# Tuning a minibinder against a bacterial metal-sensitive transcriptional regulator

A lone tyrosine stands among the leucines, methionines and charged side chains of the helical site studied here. It belongs to the target, a bacterial metal-sensitive transcriptional regulator, and the design facing it is an 80-residue minibinder. Every structure and every effect on binding below is computed rather than measured.

Target sequence: MNRGATAARDGFGPGAHAAGVDPGIKAANLKHLKRIEGQVRGIAAMIEEDRYCADIIQQCAAVQESLRSVAKNLYRNHLQHCAVRSMHDPGPERDRMIEELLELSNRLTR

Starting binder sequence: SSAAASERRTASLLIRFLPLIVRFLDNDDGDEDIFASIFADMREVIAELEENEGEDSPASEGARQLYEIFQREAEALLAQ

Predicted complex (target, then binder):
């Protein structure tokens, strides 16, 4: 029972797989996330050692900025590779993409 | 037809708008002159969208709302 045919579906929206992923952006984000995993483990160690809370909070802020960078890269890839395709077709797909870009833009900014 | 040409122009304008958002995201240093250039270009695209589709179209409203989100963010960044 091979259902691999759905892997050819290029989709936008919840549950879909991206069709236009830049391999360089993907590799950079995975590397960033590996570093973030190490930073989070470091925070746990600081808590176990009863380190000064201001130092721990500063490390939390560093992790938050690193995650924000990953999110910006994902959004940039989405703009460059996925959103463009939706703009070619008038109607619900384009309108849905515009609404998605509004939502993502608000989440990435304050 | 005239309607098809109008739709191709709308698509072209929206495709021109997306790189402006990328330029905004790439302005990590918050250079005020770069922001000003980006927003001037966004306003130009929005004006062309409104001329082609009307002010109340989803494309025109969407582009205008995106512009406002990024303008507000730039103002916040420059105030720091």
């Amino acid at each position: 029972m091979n259902r691999g045919a759905t892997a050819a579906r290029d989709g936008f929206g919840p549950g879909a797989h991206a069709a236009g992923v830049d391999p360089g952006i993907k590799a950079a984000n995975l590397k960033h996330l590996k570093r973030i995993e190490g930073q989070v483990r470091g925070i746990a160690a600081m808590i176990e050692e009863d380190r000064y809370c201001a130092d721990i909070i500063q490390q939390c802020a560093a992790v938050q900025e690193s995650l924000r960078s990953v999110a910006k890269n994902l959004y940039r890839n989405h703009l460059q590779h996925c959103a463009v395709r939706s703009m070619h077709d008038p109607g619900p797909e384009r309108d849905r993409m515009i609404e998605e870009l509004l939502e993502l833009s608000n989440r990435l900014t304050r | 037809s005239s309607a098809a040409a109008s739709e191709r122009r709308t698509a072209s304008l929206l495709i021109r708008f997306l790189p402006l958002i990328v330029r905004f995201l790439d302005n990590d240093d918050g250079d005020e002159d770069i922001f000003a250039s980006i927003f001037a270009d966004m306003r130009e695209v929005i004006a062309e969208l409104e001329e082609n589709e009307g002010e109340d179209s989803p494309a025109s409203e969407g582009a205008r709302q995106l512009y406002e989100i990024f303008q507000r963010e730039a103002e916040a960044l420059l105030a720091q």

On the binder's first helix, Leu14, Ile15, Leu18, Ile21, Val22 and Leu25 form a hydrophobic stripe that ends at that tyrosine, target Tyr75. Flanking the stripe, binder Glu7 and Asp26 form salt bridges with target Arg94 and Arg76, respectively. The binder's third helix lies along the target from Asp95 to Thr109. Each trial makes mutations in the running best, which at first is the starting binder.

1. What is the net effect of Ala11Tyr/Ile15Glu on binding? Essentially none is predicted, so the starting design stays. Binder Ile15 rests against target Met87 and His88, which glutamate only grazes, and the new tyrosine is as peripheral as the alanine it replaces. Binder Glu7 also loses its salt bridge. The contacts do not explain why these losses cost so little.

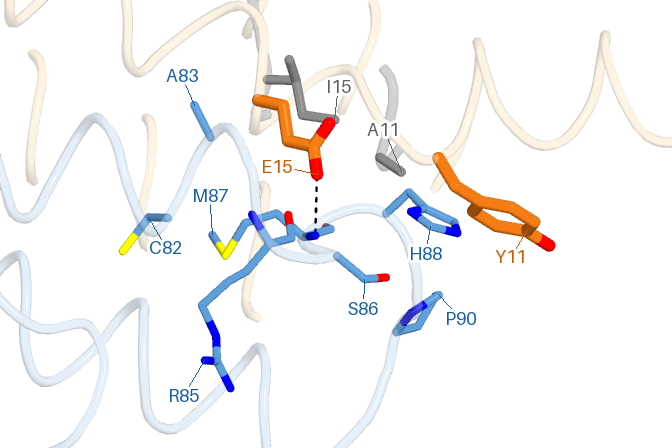
Ile15Glu and Ala11Tyr, with old side chains in gray, new ones in orange, and target residues including Met87 and His88 in blue. These views use one predicted model apiece and draw its polar contacts as dashes; only those that persist from model to model count as bonds in the text.

2. Could Glu7Leu/Leu14Ile/Gln65Trp/Phe70Tyr cost the binder some of its grip? Yes, the predicted grip loosens greatly. The variant cannot be placed reliably on the target, so its contacts are unknown. Leucine cannot replace glutamate's salt bridge to target Arg94, and tryptophan may crowd target Leu102, but no single mutation can be blamed.

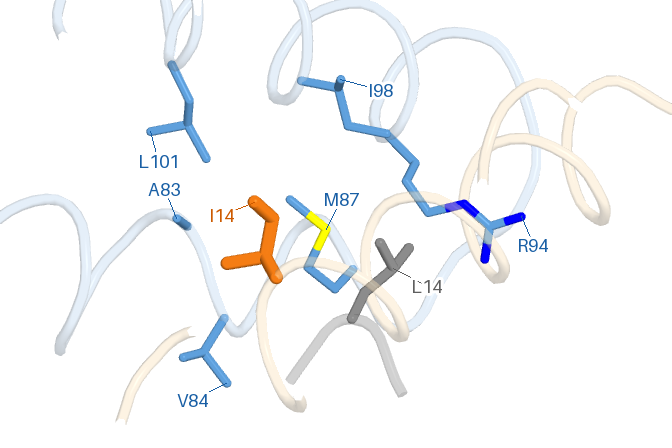
Leu14Ile, laid onto the earlier design's pose, near target Met87, Arg94 and Ile98.

3. Does Ile21Leu/Ala59Met retain, exceed or fall short of the binding of the running best? It is predicted to exceed it, and both mutations are carried forward. Binder position 21 sits against target Leu79 with either side chain. On the third helix, Ala59 scarcely reaches target Ile98, whereas methionine lies against both Ile98 and Arg94. A long, flexible, nonpolar side chain plausibly fills space that alanine leaves open, though neither mutation is tested alone.

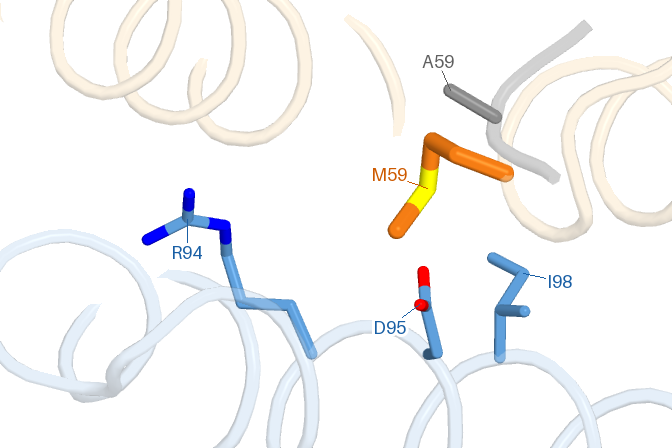
Ala59Met beside target Arg94, Asp95 and Ile98.

4. What happens to binding overall with Glu7Asn/Leu18Val/Leu66Gln/Glu73Arg? A large loss is predicted, and no dependable bound arrangement emerges. In the running best, binder Leu66 nestles against target Leu101 and Leu102, a greasy setting likely to suit polar glutamine poorly. The charge that pairs with target Arg94 also disappears, so the cause may be shared.

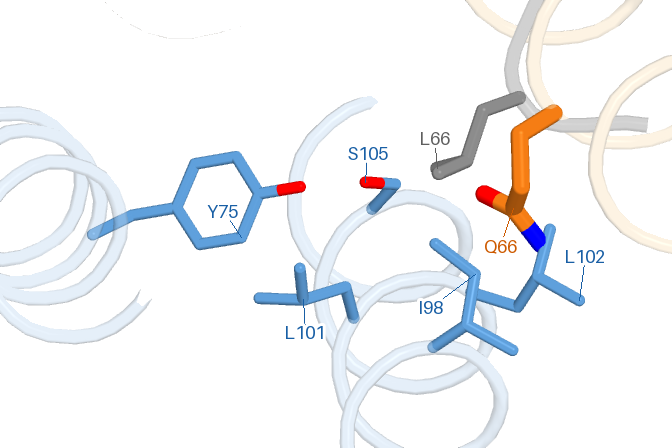
Leu66Gln, overlaid on the earlier pose, among target Ile98, Leu101 and Leu102.

5. Might Pro19Gly/Gly30His/Gln65Arg/Phe70Trp loosen the binder's hold? No, the modelled hold tightens, and this variant becomes the running best. Binder Phe70 only brushes target Tyr75 and Ser105. Tryptophan, with its larger ring and NH donor, presses against target Tyr75, Ser105 and Thr109 and hydrogen-bonds to Ser105. Nearby, binder Glu73 gains a salt bridge to target Lys72. Binder Arg65 meets target Leu102 as the glutamine does, while Gly19 and His30 make no lasting contact. Tryptophan shows the clearest structural change, but the gain belongs to the whole set.

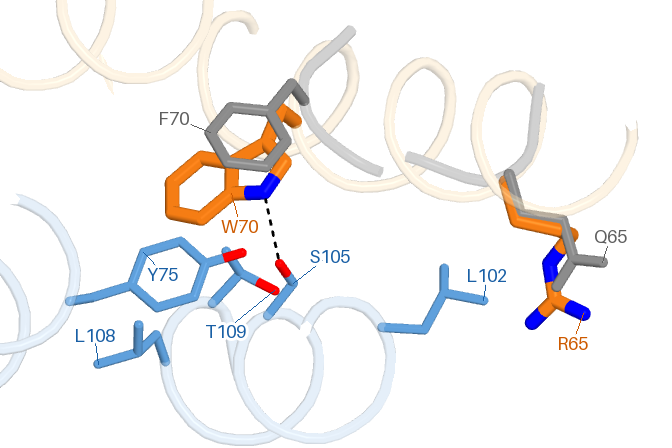
Phe70Trp and Gln65Arg with target Tyr75, Leu102, Ser105 and Thr109.

6. Does Ala11Pro/Leu14Asp/Asp26Glu/Glu73Gln match, beat or trail the running best? It trails far behind in predicted binding, with no trustworthy placement. Proline may disrupt the first helix, aspartate brings a charge to where leucine meets target Ile98, and glutamine cannot form salt bridges with target Arg68 and Lys72. Any of these could contribute.

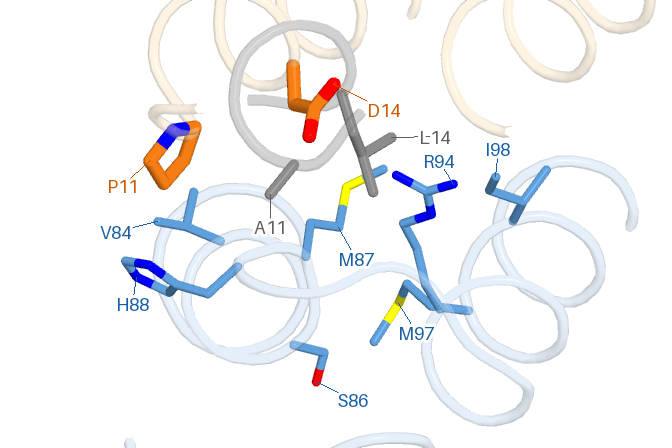
Leu14Asp and Ala11Pro, superimposed on the earlier pose, near target Ser86, Arg94 and Ile98.

7. What is the net effect of Gly62Val/Glu73Leu? A loss in binding is computed. Valine makes fuller contact with target Ile98 than glycine does. Leucine keeps glutamate's contact with target Thr109 but gives up the salt bridges to Arg68 and Lys72. The added nonpolar contact probably fails to repay the lost charge pairing, although contacts along the first helix also shift.

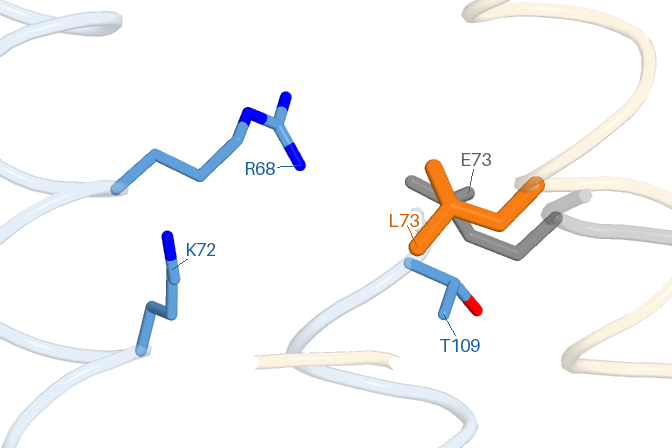
Glu73Leu with target Arg68, Lys72 and Thr109.

8. Could Ile15Thr/Leu21Ile/Asp26Ser/Leu77Gln weaken the grip? No, the predicted grip stays about as before, and the running best is unchanged. Threonine touches target Val84 in place of Ala83, Ser86 and Met87, isoleucine stays on target Leu79, and glutamine just reaches target Lys72. Serine gives up the salt bridge to target Arg76, which suggests that this pairing is dispensable, at least in this combination.

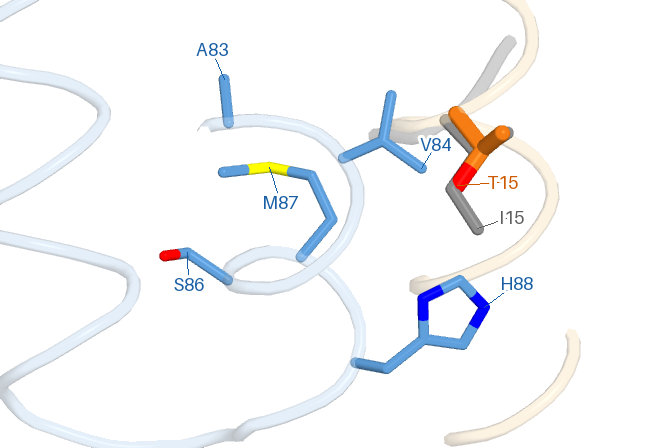
Ile15Thr near target Ala83, Val84, Ser86 and Met87.

9. Does Pro58Ile/Ile69Phe keep, improve or reduce binding? It reduces predicted binding sharply. Both new side chains touch more of the target: isoleucine adds Glu99 to Asp95, and phenylalanine adds Asn106 to Ser105 and Thr109. Meanwhile, binder Trp70 trades target Thr109 for Leu108. The new ring may disturb its neighbour's fit, but the contacts do not account for so large a drop.

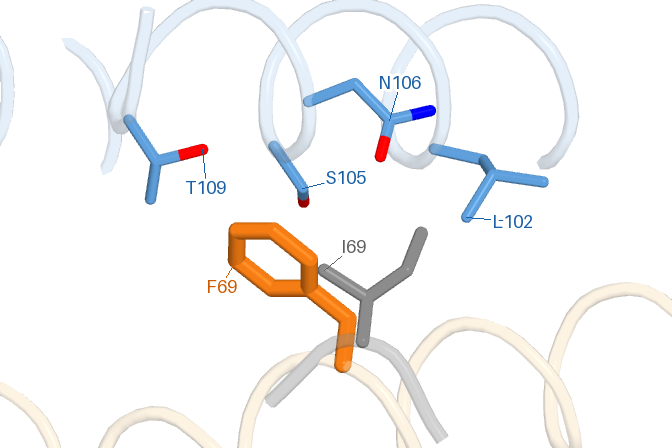
Ile69Phe beside target Ser105, Asn106 and Thr109.

10. How does binding change on balance with Ala11Lys/Asp26Ser/Glu73Asp/Leu77Trp? A large loss is expected, and the binder's position becomes uncertain. The same serine is tolerated in trial 8, so suspicion falls on the other mutations or the combination. Aspartate may be too short to reach target Arg68 and Lys72, and lysine may be repelled by target Arg94.

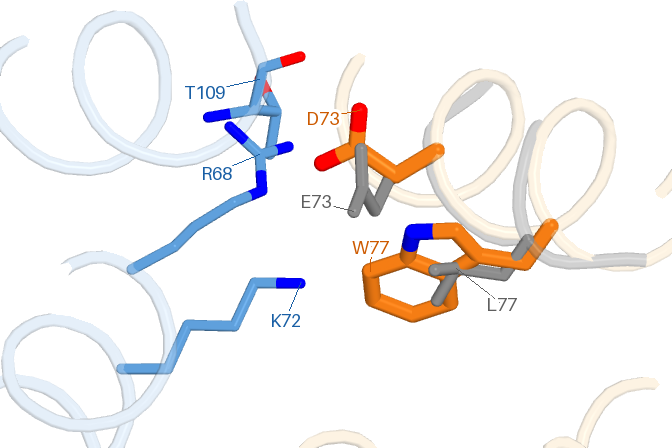
Glu73Asp and Leu77Trp, laid onto the earlier pose, with target Arg68, Lys72 and Thr109.

11. Could Val22Gln/Ile69Phe cost the binder some of its hold? Yes, the modelled hold is much weaker. Binder Val22 lies against target Arg76 and Leu79, while the longer, polar glutamine meets Leu79 and Gln80. Phenylalanine again extends to target Asn106. Its presence in two steep losses makes it a suspect, though it has a companion mutation each time.

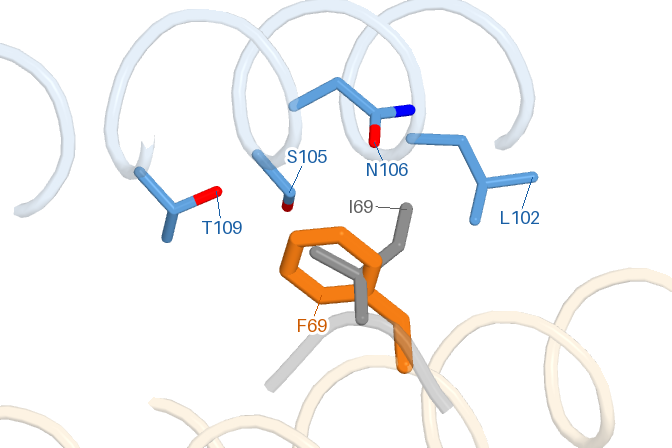
Ile69Phe with target Leu102, Ser105, Asn106 and Thr109.

12. Does Glu7Lys/Leu18Ala/Arg65His/Leu66Ile retain, exceed or fall short of the running best? It falls far short in predicted binding, leaving no reliable complex to inspect. Lysine reverses the charge facing target Arg94, and alanine removes most of the side chain that covers target Cys82 and Ala83. Isoleucine, branched closer to the backbone than leucine, may also fit target Leu101 and Leu102 less well.

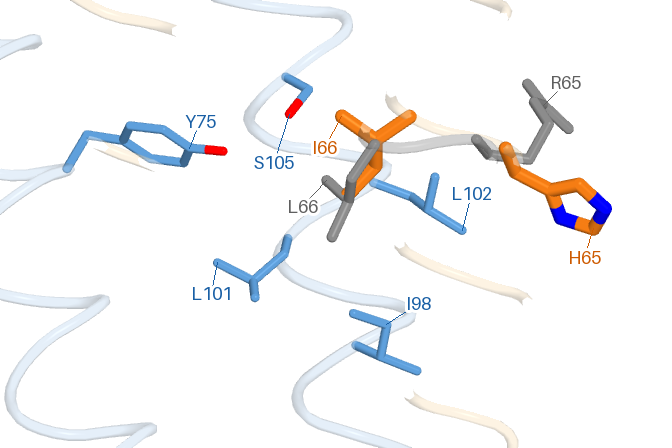
Leu66Ile and Arg65His near target Ile98, Leu101 and Leu102.

13. What is the net result of Ala11Tyr/Asp26Tyr? Computed binding drops steeply, and no convincing bound position is found. Trial 1 tolerates Ala11Tyr in an earlier design, and trial 8 tolerates losing the salt bridge to target Arg76. The trouble may therefore be a bulky ring beside that arginine, or the two tyrosines together.

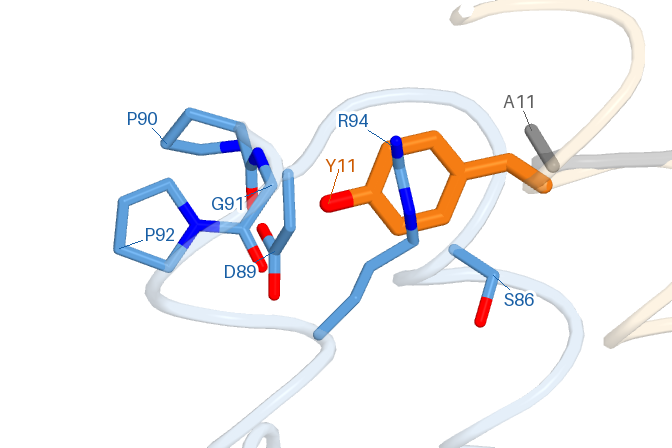
Ala11Tyr, overlaid on the earlier pose, near target Ser86, Pro90 and Arg94.

14. Might Leu25Ser/Gly62Ala loosen the grip? Yes, the predicted grip loosens a great deal. Binder Leu25 spans target Lys72 and Arg76, whose long side chains offer nonpolar surface, but serine keeps only Arg76. Alanine, like glycine, merely skims target Ile98 and Leu102. The whole binder shifts, and its Pro58 leaves target Asp95. Lost support from the leucine or added bulk at position 62 could be responsible.

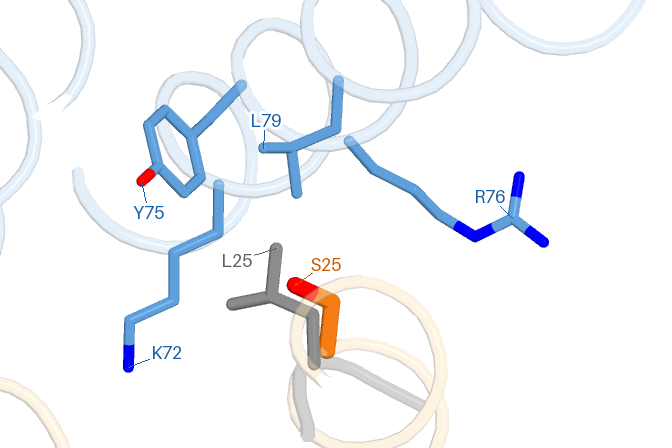
Leu25Ser with target Lys72, Tyr75, Arg76 and Leu79.

15. Does Leu14Ile/Leu18Lys equal, surpass or trail the running best? It trails in modelled binding. Isoleucine keeps target Arg94 but exchanges Ser86 and Ile98 for Met87. Lysine leaves the leucine's place on target Cys82 and Ala83, lying instead against Leu79 and Met87 and hydrogen-bonding to the Leu79 backbone. That bond may not offset the cost of placing a charge in largely nonpolar surroundings.

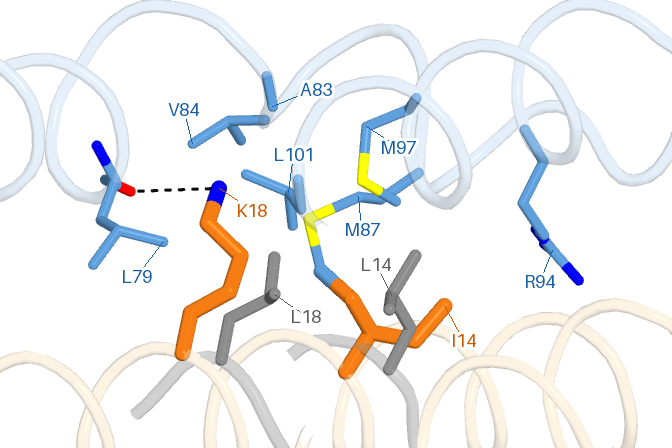
Leu18Lys and Leu14Ile among target Leu79, Ala83, Met87 and Arg94.

16. What does Thr10Ala/Ala11Ser/Leu14Gly/Leu18Val do to binding overall? Little net change is predicted, so the running best stands. Glycine gives up leucine's contacts with target Ser86, Arg94 and Ile98, and binder Glu7 loses its salt bridge. In return, alanine meets target Pro90, serine hydrogen-bonds to the backbone of target Met87 and His88, and valine settles among target Leu79, Ala83, Val84 and Met87. The first helix seems to find a different but comparable fit.

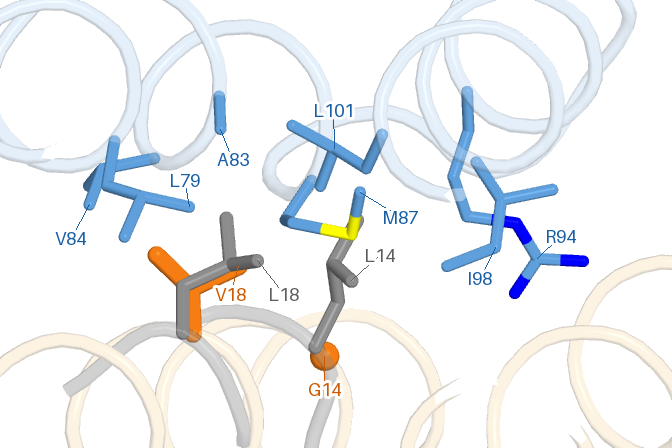
Leu18Val and Leu14Gly with target Leu79, Ala83, Val84 and Met87.

17. Could Thr10Lys/Leu18Val cost the binder some grip? Yes, the computed grip loosens. Lysine gains a salt bridge to target Asp95, but binder Pro58 loses its contact with that residue. Valine leaves target Cys82 and Ala83 and rests only on Leu79. Comparison with trial 16 suggests that this smaller side chain needs accompanying changes to sit well.

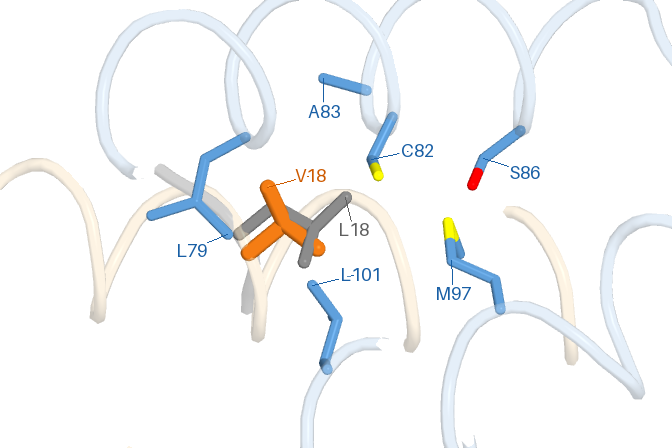
Leu18Val near target Leu79, Cys82 and Ala83.

18. Does Ala11Leu/Glu73Lys retain, exceed or fall short of the binding of the running best? It is predicted to fall far short. Leucine makes fuller contact than alanine, reaching target Ser86, Pro90 and Arg94. Lysine still touches target Thr109, but glutamate's salt bridges to Arg68 and Lys72 are gone. Repulsion between like charges is a plausible cause, even though binder Asp28 now pairs with target Lys72.

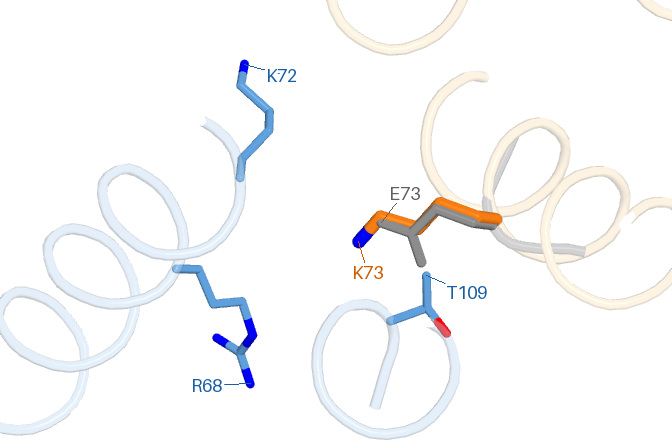
Glu73Lys beside target Arg68, Lys72 and Thr109.

19. What is the net effect of Glu7Lys/Leu14Glu/Val22Ile/Asp26Glu? A loss in binding is predicted. Binder Lys7 has no stable partner, while Glu14 takes over the salt bridge to target Arg94 and hydrogen-bonds to Ser86, giving up Ile98. Isoleucine adds contact with target Gln80, but binder Glu26 hardly engages target Arg76 despite keeping the negative charge. The new polar contacts apparently do not make up for what is lost.

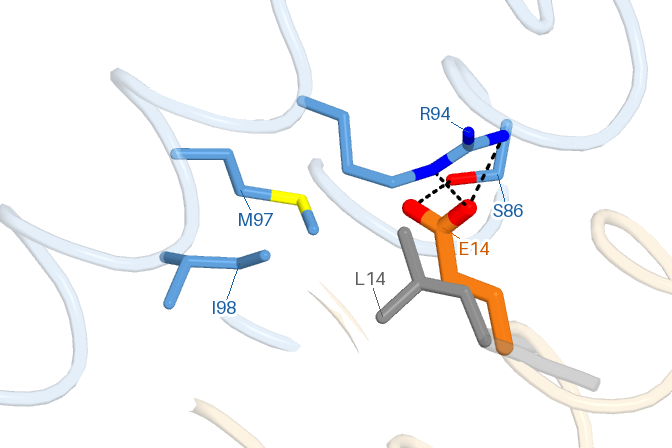
Leu14Glu with target Ser86, Arg94, Met97 and Ile98.

The best design overall comes from trial 5. It carries Pro19Gly/Ile21Leu/Gly30His/Ala59Met/Gln65Arg/Phe70Trp and is predicted to bind far better than the starting design.

Final binder sequence: SSAAASERRTASLLIRFLGLLVRFLDNDDHDEDIFASIFADMREVIAELEENEGEDSPMSEGARRLYEIWQREAEALLAQ

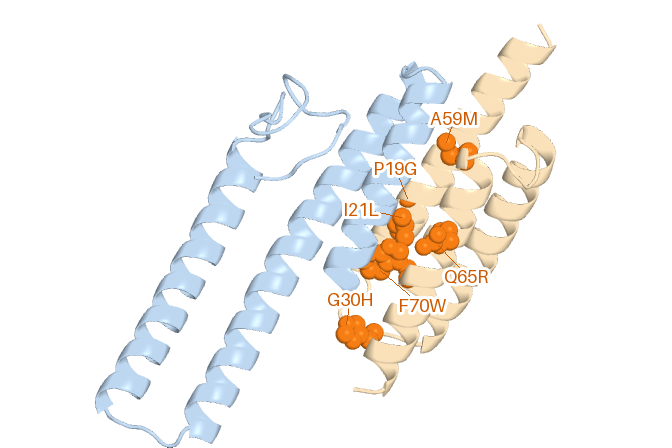
The whole final complex, with the target in pale blue, the binder in pale orange, and side chains that differ from the start as orange spheres.

What does this target want from a binder? On the third helix, the predictions favor a long nonpolar side chain such as Met59 against target Arg94 and Ile98, and Leu66 against target Leu101 and Leu102. They also favor an aliphatic Ile69 and a large, hydrogen-bonding Trp70 over target Ser105 and Thr109, with the ring reaching Tyr75. Binder Glu73 supplies a negative charge for target Arg68 and Lys72, and every variant that replaces it fares worse.

On the first helix, the predictions favor a stripe of aliphatic side chains: Leu14 against target Arg94 and Ile98, Leu18 over target Cys82 and Ala83, Leu21 and Val22 on target Leu79, and Leu25 across target Lys72 and Arg76. This helix allows some substitution, since binder Leu14, Ile15, Leu18 and the salt bridges from Glu7 and Asp26 can each be given up in certain combinations.

The predictions argue against a positive charge at binder positions 7, 18 or 73, an aromatic ring at 26 or 69, polar replacements at 22, 25 or 66, and enlarging Gly62. Because every trial combines mutations, each of these preferences is an inference rather than an isolated effect.